Interviewer: The target is a DUF4325 domain-containing protein from Chloroflexota: MLIDLNNPLPLEDVYAEGVEMLVPETPDISRPAASTAQTAEIREVALSQYGNMLLTRELGVDIRADVATALARGARVKVVLEDIEDITPSVADECFGKLAEALGKEAFEKRVILAGGSRLIQRLIQFVIDNRLSRNE

The starting minibinder is: NIEELMSITIEILKEELKNLKNSKDIEEAERLRKIIAKAFKIFLEQGYFKEEAYKKLKIFQDLYFEIDDLIRKLKQ

Structure prediction before any mutation:
Amino acid sequence: MLIDLNNPLPLEDVYAEGVEMLVPETPDISRPAASTAQTAEIREVALSQYGNMLLTRELGVDIRADVATALARGARVKVVLEDIEDITPSVADECFGKLAEALGKEAFEKRVILAGGSRLIQRLIQFVIDNRLSRNE
Amino acid sequence: NIEELMSITIEILKEELKNLKNSKDIEEAERLRKIIAKAFKIFLEQGYFKEEAYKKLKIFQDLYFEIDDLIRKLKQ
């Protein structure tokens, strides 16, 4: 049994019902109570806890371990890239490339959310992921 | 054009990497690693994923992995 007694995010699921009170559309009236029954837990891993310059492959190993642990406990992980100034291809591959390979493309895309950070940082991470997933070419 | 510039840059970086494999100069290797990373990011920022450009970006990434591995071996 997961901690999916509908105790997912601390308050967002519970207070999502409160927020939904602000959306009084006729078709959307049908969703007030039912929409509070969230099924997926989202855990956050802020990469800034490792610094704002993610440069060594060893650091990528540590980050991957944290993300994998969060994935083992829940349904999805939000990886927060806010305040990250730089990341090397080695760190991106060691963490996200290998994680995507282990989970498979579909599961990775559904369960791992890359949030925030610069467009360049996100593009770099995504390119490394795509390249690892397409190594059979 | 940009793809031609990428090709020229790749050939330069390959030659430098070949030289470093012989010299094993760690300081030069660390400098080259930074240059490869910068080149990769500059071309990645152009925001294109056409087949030829994608293949060249992959070569930049592979050069980075190769120099990074060399540096790690030299430091052991």

Designer: All structures and binding outcomes here are computed, not measured.

Interviewer: Does Asp62Tyr/Phe65Pro in the binder compromise binding?

Designer: Yes, severely, the prediction says. Phe65 packs against target Pro89 and Asp93, while Asp62 only grazes target Asn131. The mutant has no reliable placement, plausibly because proline removes the ring and disrupts helix 3. The starting design remains the baseline.

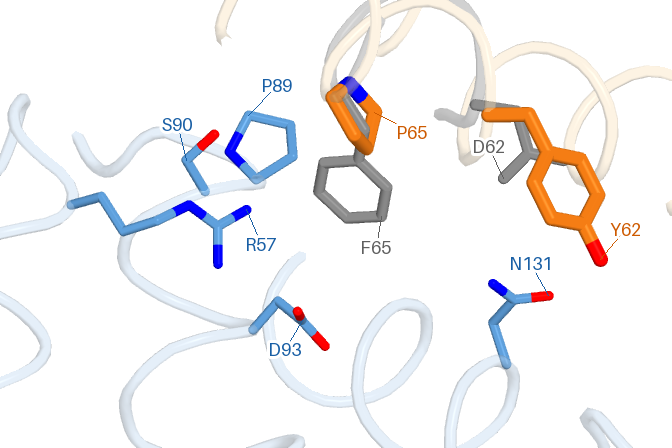
Asp62Tyr/Phe65Pro is overlaid on the earlier pose near target Pro89, Asp93 and Asn131, with old side chains gray, new ones orange and target residues blue. These views use one predicted model apiece and draw its polar contacts as dashes; the text follows the consensus of the predictions, so the two can differ.

Interviewer: Would Gln61Ala/Arg72Glu hurt how the binder sticks?

Designer: Yes, it's predicted to hurt badly. Gln61 in helix 3 touches target Phe127, Val128 and Asn131; alanine reaches only the first. Position 72 loses its salt bridge to target Glu58, which glutamate may repel, and the binder shifts.

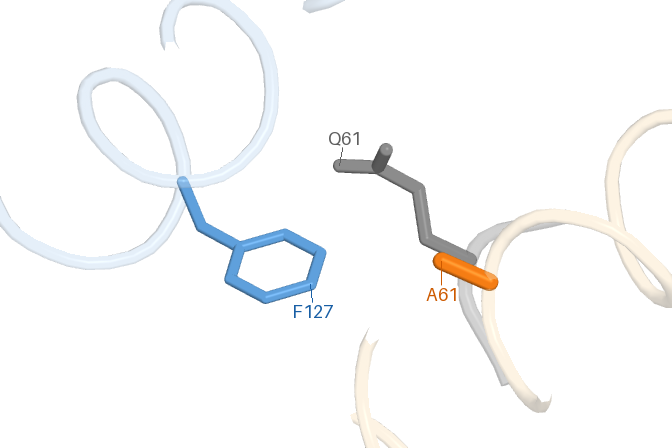
Gln61Ala is shown beside target Phe127.

Interviewer: Does Lys41Phe/Tyr54Lys retain, exceed or fall short of baseline binding?

Designer: It falls short in the prediction. In helix 2, position 41 trades a salt bridge with target Asp86 for packing against target Pro89. In helix 3, Lys54 only brushes target Phe127, which tyrosine packs against. Either loss could matter.

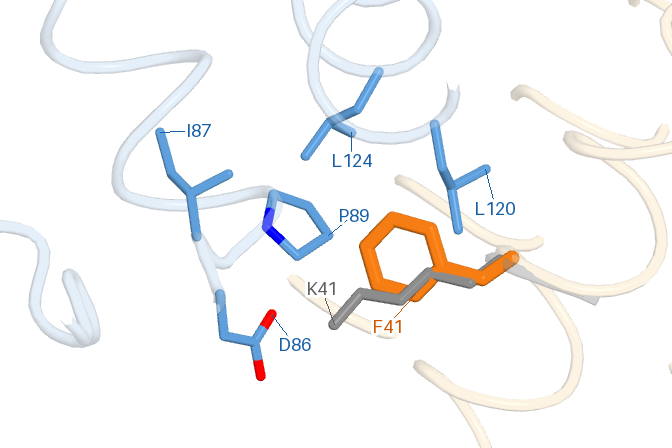
Lys41Phe is shown with target Asp86, Pro89, Leu120 and Leu124.

Interviewer: Is Tyr48Phe/Lys58Val a stronger or weaker binder?

Designer: Stronger, as modelled, so it becomes the baseline. Loop residue Tyr48 has no stable contact, whereas Phe48 meets target Phe127. Position 58 touches target Asn131 either way. More hydrophobic side chains may suit the surroundings of that target ring, though neither substitution is isolated.

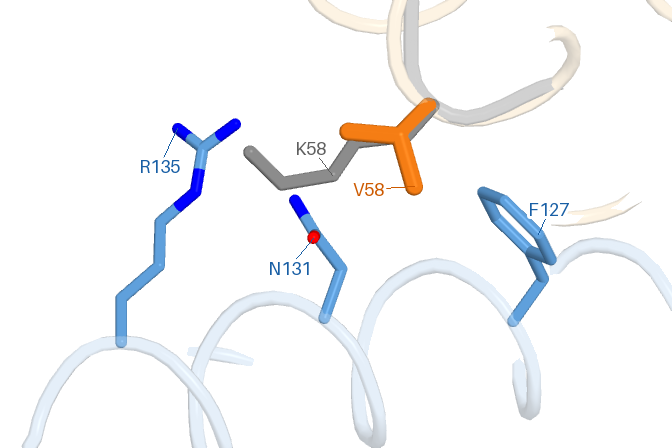
Lys58Val is shown with target Phe127, Asn131 and Arg135.

Interviewer: Does Phe49Glu/Leu57Val make the binder stick better?

Designer: Yes, predicted binding improves, and both substitutions carry forward. Loop position 49 has no lasting target contact either way, and Val57, like leucine, touches target Phe127. Binder Tyr54 and Gln61 gain hydrogen bonds to target Asn131, perhaps because the smaller valine lets helix 3 settle differently.

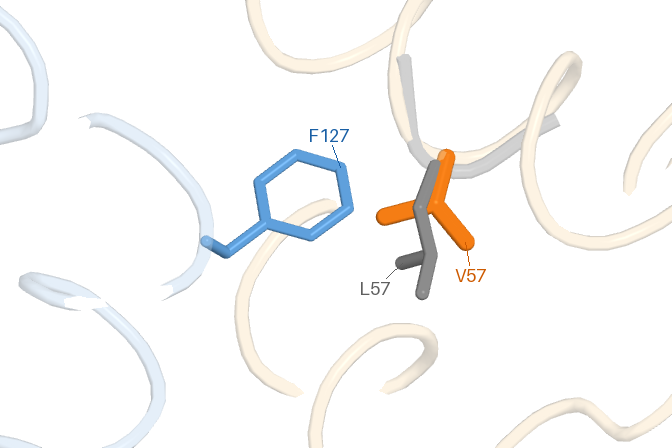
Leu57Val is shown beside target Phe127.

Interviewer: What happens to affinity with Phe48Ala/Asp68Met?

Designer: Predicted affinity falls steeply, and no dependable pose emerges. Alanine lacks the ring that meets target Phe127, and methionine cannot reproduce the hydrogen bond from Asp68 in helix 3 to target Ser90. Both may contribute.

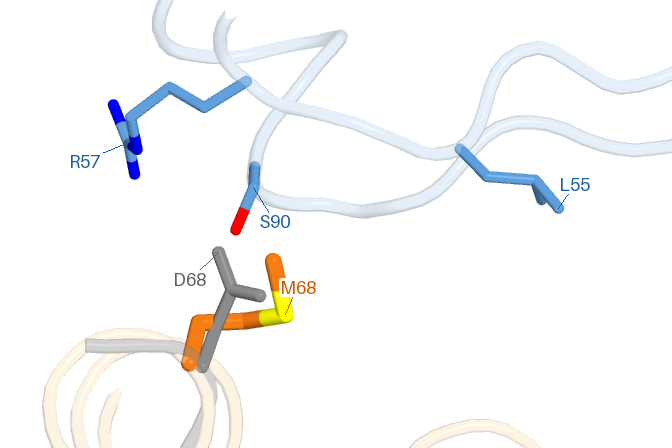
Asp68Met is overlaid on the earlier pose near target Leu55, Arg57 and Ser90.

Interviewer: Does Leu44Ser/Glu45Ala compromise binding?

Designer: Yes, greatly, as computed. In helix 2, Leu44 lies against target Arg123, Leu124 and Phe127, and Glu45 against target Leu120. The mutant cannot be placed reliably; small, polar serine probably leaves that largely hydrophobic patch unfilled.

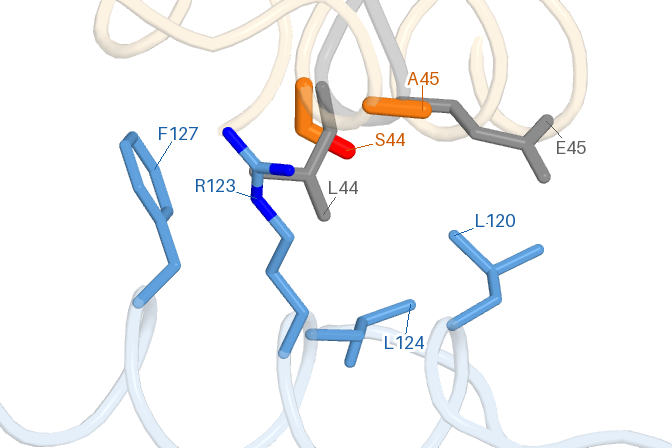
Leu44Ser/Glu45Ala is overlaid on the earlier pose near target Leu120, Arg123, Leu124 and Phe127.

Interviewer: Would Val57Ile/Gln61Leu hurt binding?

Designer: Yes, it should hurt a lot. Ile57 still touches target Phe127. Leu61 leaves that ring for target Pro89, Val128 and Asn131, but cannot form glutamine's hydrogen bond to the last. The binder shifts and its Tyr54 loses the same partner's hydrogen bond, suggesting that hydrophobic packing doesn't replace these polar links.

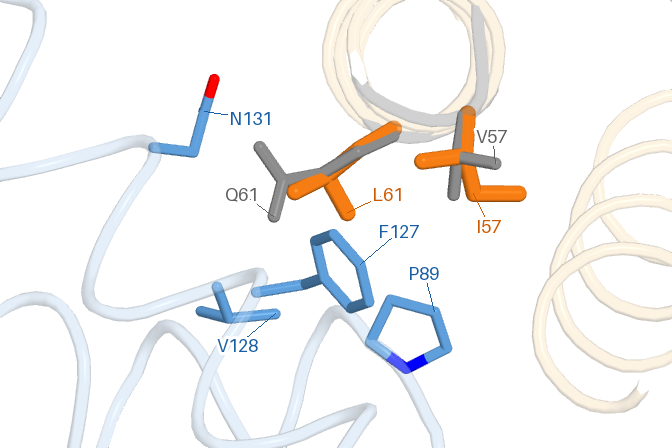
Val57Ile/Gln61Leu is shown with target Pro89, Phe127, Val128 and Asn131.

Interviewer: Does Glu45Leu/Tyr54Phe retain, exceed or fall short of baseline binding?

Designer: It's expected to fall short. Both positions keep their packing, against target Leu120 and Phe127 respectively. But phenylalanine lacks the hydroxyl that bonds to target Asn131, and binder Gln61 loses its bond there as the pose moves, which may explain the drop.

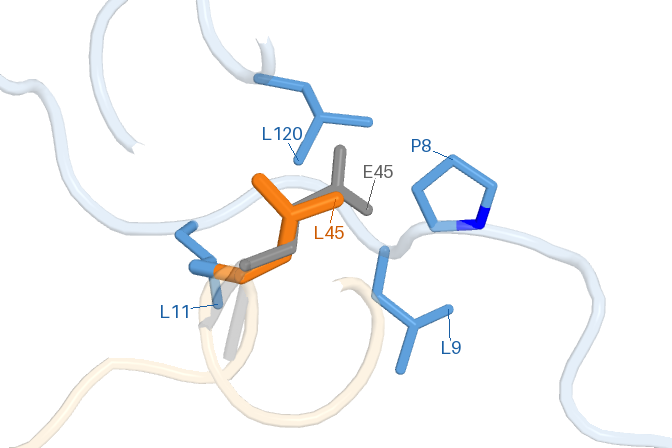
Glu45Leu is shown with target Pro8, Leu9, Leu11 and Leu120.

Interviewer: Is Phe40Asn/Arg72Glu stronger or weaker than the baseline?

Designer: Much weaker by prediction, with no trustworthy pose. Phe40 in helix 2 spans target Pro89, Leu124 and Phe127, a nonpolar surface that asparagine probably covers poorly. Reversing the charge at 72 also rules out the salt bridge to target Glu58.

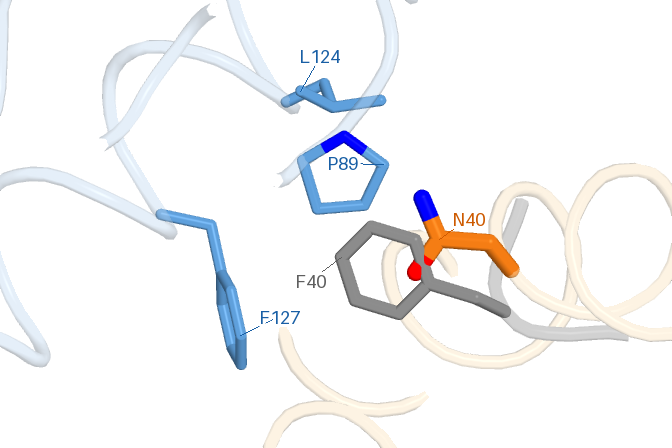
Phe40Asn is overlaid on the earlier pose near target Pro89, Leu124 and Phe127.

Interviewer: What happens to affinity with Glu45Asp/Arg72Ala?

Designer: Computed affinity holds about steady, and the baseline stays. Despite a shifted pose, Asp45 keeps the contact with target Leu120. Ala72 gives up the salt bridge to target Glu58 but also removes a positive charge near target Arg57, so the effects may cancel.

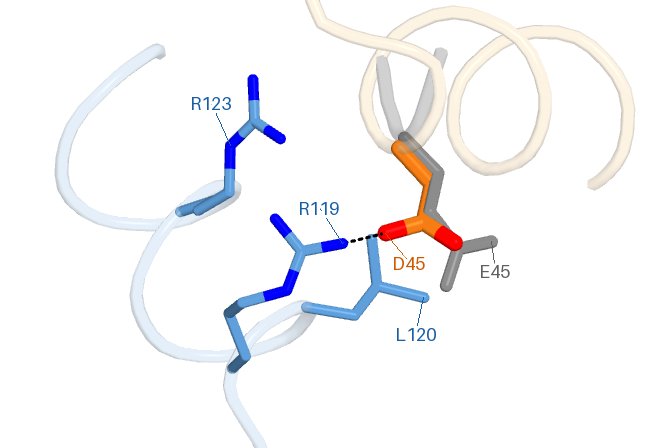
Glu45Asp is shown with target Arg119, Leu120 and Arg123.

Interviewer: Does Gly47Met/Phe65Val compromise binding?

Designer: Yes, the predicted loss is large. Phe65 covers target Pro89, Ser90 and Asp93, while valine merely skims target Arg57 and Ser90. In the loop, Met47 gains a backbone hydrogen bond to target Arg123 and contact with target Phe127, but the binder moves and its Phe48 and Gln61 leave that ring. Valine is probably too small here.

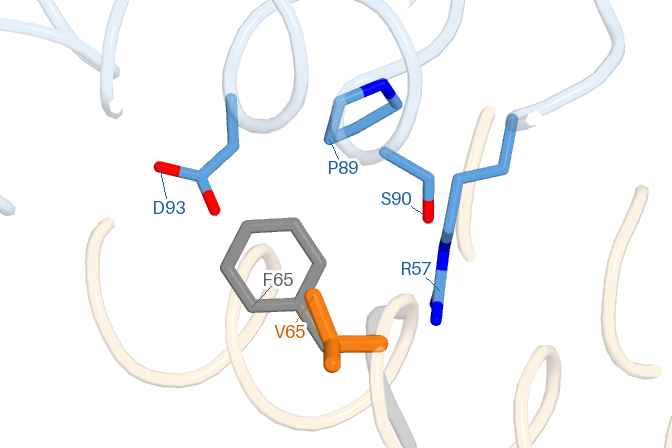
Phe65Val is shown with target Arg57, Pro89, Ser90 and Asp93.

Interviewer: Would Glu45Trp/Asp68Ser hurt how it sticks?

Designer: Yes, it's predicted to hurt severely. Trp45 keeps target Leu120 and adds contacts with target Arg119 and Arg123, but Ser68 loses the hydrogen bond to target Ser90. The pose changes and both hydrogen bonds to target Asn131 disappear, losses that seem to outweigh the added packing.

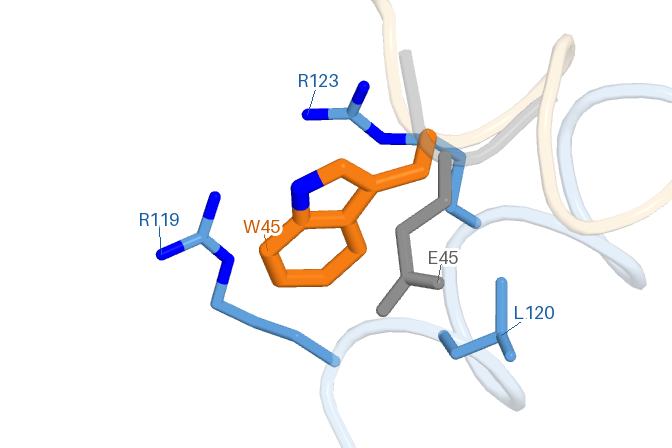
Glu45Trp is shown with target Arg119, Leu120 and Arg123.

Interviewer: Does Phe48Tyr/Val58Lys retain, exceed or fall short of baseline binding?

Designer: It falls short as modelled, consistent with the earlier gain from the opposite substitutions. Both positions keep their target partners, so their own contacts don't explain it. The binder does shift, losing its Asp62 salt bridge to target Arg135 and its Phe65 contact with target Ser90.

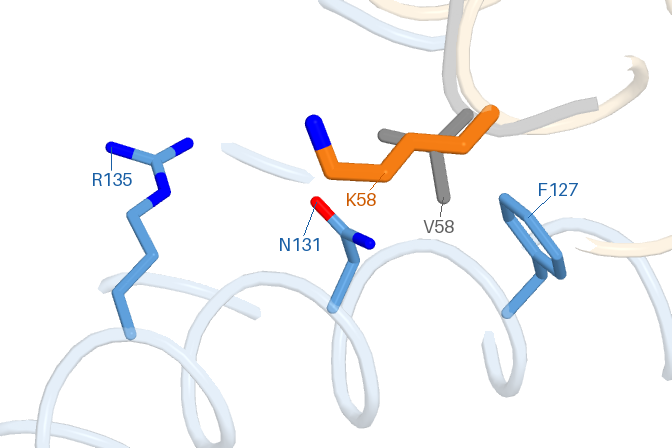
Val58Lys is shown with target Phe127, Asn131 and Arg135.

Interviewer: Is Phe40Tyr/Leu44Val a stronger or weaker binder?

Designer: Far weaker in the prediction, with no convincing placement. Both original residues press against target Leu124 and Phe127. Tyrosine may bury an unpaired hydroxyl there, and the shorter valine may leave a gap.

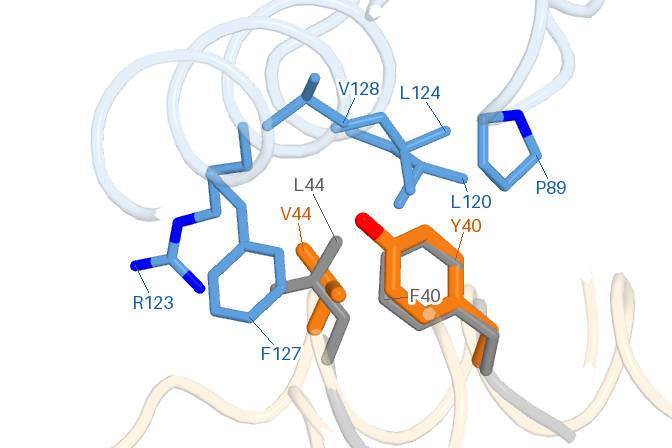
Phe40Tyr/Leu44Val is shown with target Pro89, Arg123, Leu124 and Phe127.

Interviewer: Does Leu44Trp/Gln61Asn make the binder stick better?

Designer: No, predicted binding is far worse, and the pose is uncertain. Tryptophan may overcrowd leucine's place against target Arg123, Leu124 and Phe127, while asparagine may be too short to keep glutamine's hydrogen bond to target Asn131.

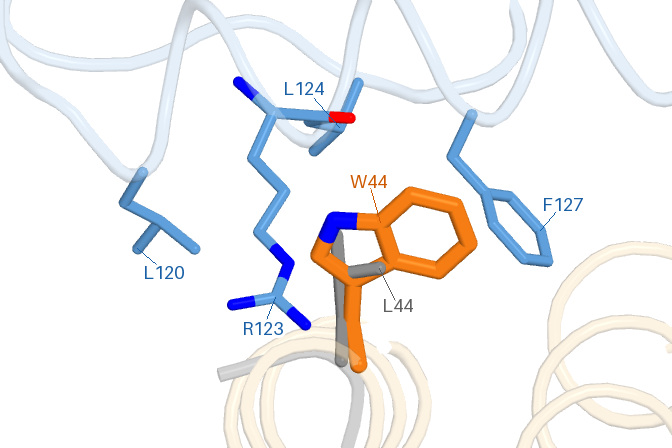
Leu44Trp is overlaid on the earlier pose near target Arg123, Leu124 and Phe127.

Interviewer: What happens to affinity with Ala37Leu/Gly47Tyr?

Designer: Predicted affinity rises, making this mutant the baseline. Ala37 in helix 2 has no stable contact, but leucine reaches target Pro89. Gly47 only grazes target Arg123, whereas tyrosine rests on target Phe127, which binder Phe48 leaves as the pose adjusts. Either larger side chain may help by extending the hydrophobic interface.

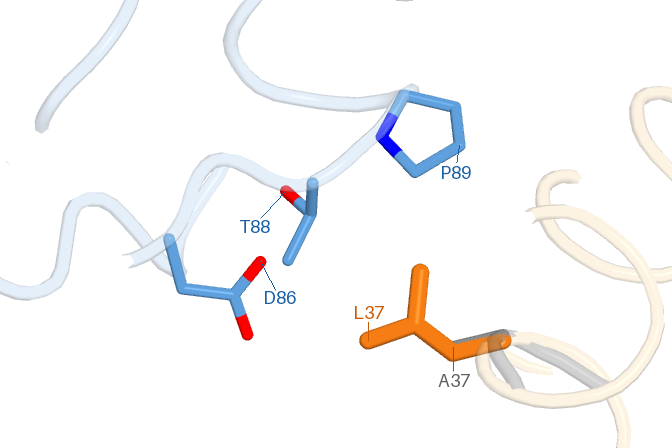
Ala37Leu is shown with target Asp86, Thr88 and Pro89.

Interviewer: Which design is best overall?

Designer: The one carrying Ala37Leu/Gly47Tyr/Tyr48Phe/Phe49Glu/Leu57Val/Lys58Val, predicted to bind far better than the start: NIEELMSITIEILKEELKNLKNSKDIEEAERLRKIILKAFKIFLEQYFEKEEAYKKVVIFQDLYFEIDDLIRKLKQ

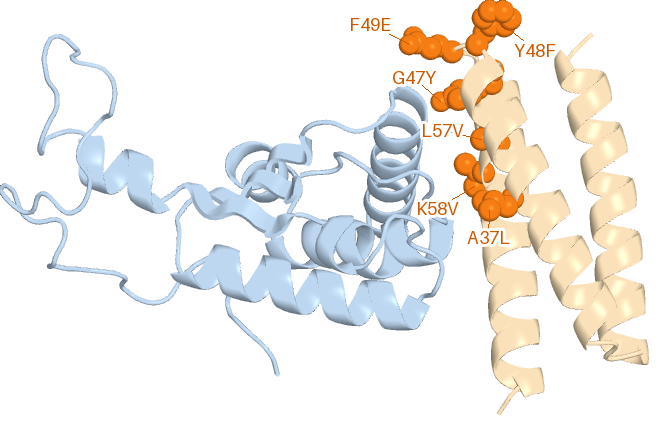
The final complex shows the target in pale blue and the binder in pale orange, with side chains that differ from the start as orange spheres.

Interviewer: What does this target want from a binder?

Designer: The predictions favor close hydrophobic cover of target Pro89, Leu124 and Phe127. On the binder, that means phenylalanine at 40 and 65 and leucine at 44, bordered by Leu37, Tyr47, Val57, Val58 and Tyr64. They also favor polar side chains that reach specific partners: binder Tyr54 and Gln61 for target Asn131, binder Asp68 for target Ser90, and binder Lys41 and Asp62 for target Asp86 and Arg135, respectively.

Because the substitutions come in pairs, each position's role is an inference. Binder Arg72 looks dispensable, and either acidic residue seems acceptable at 45. The predictions argue against proline in helix 3, added polarity at 40, resizing 44, shrinking 65, and trading away hydrogen bonds for extra packing.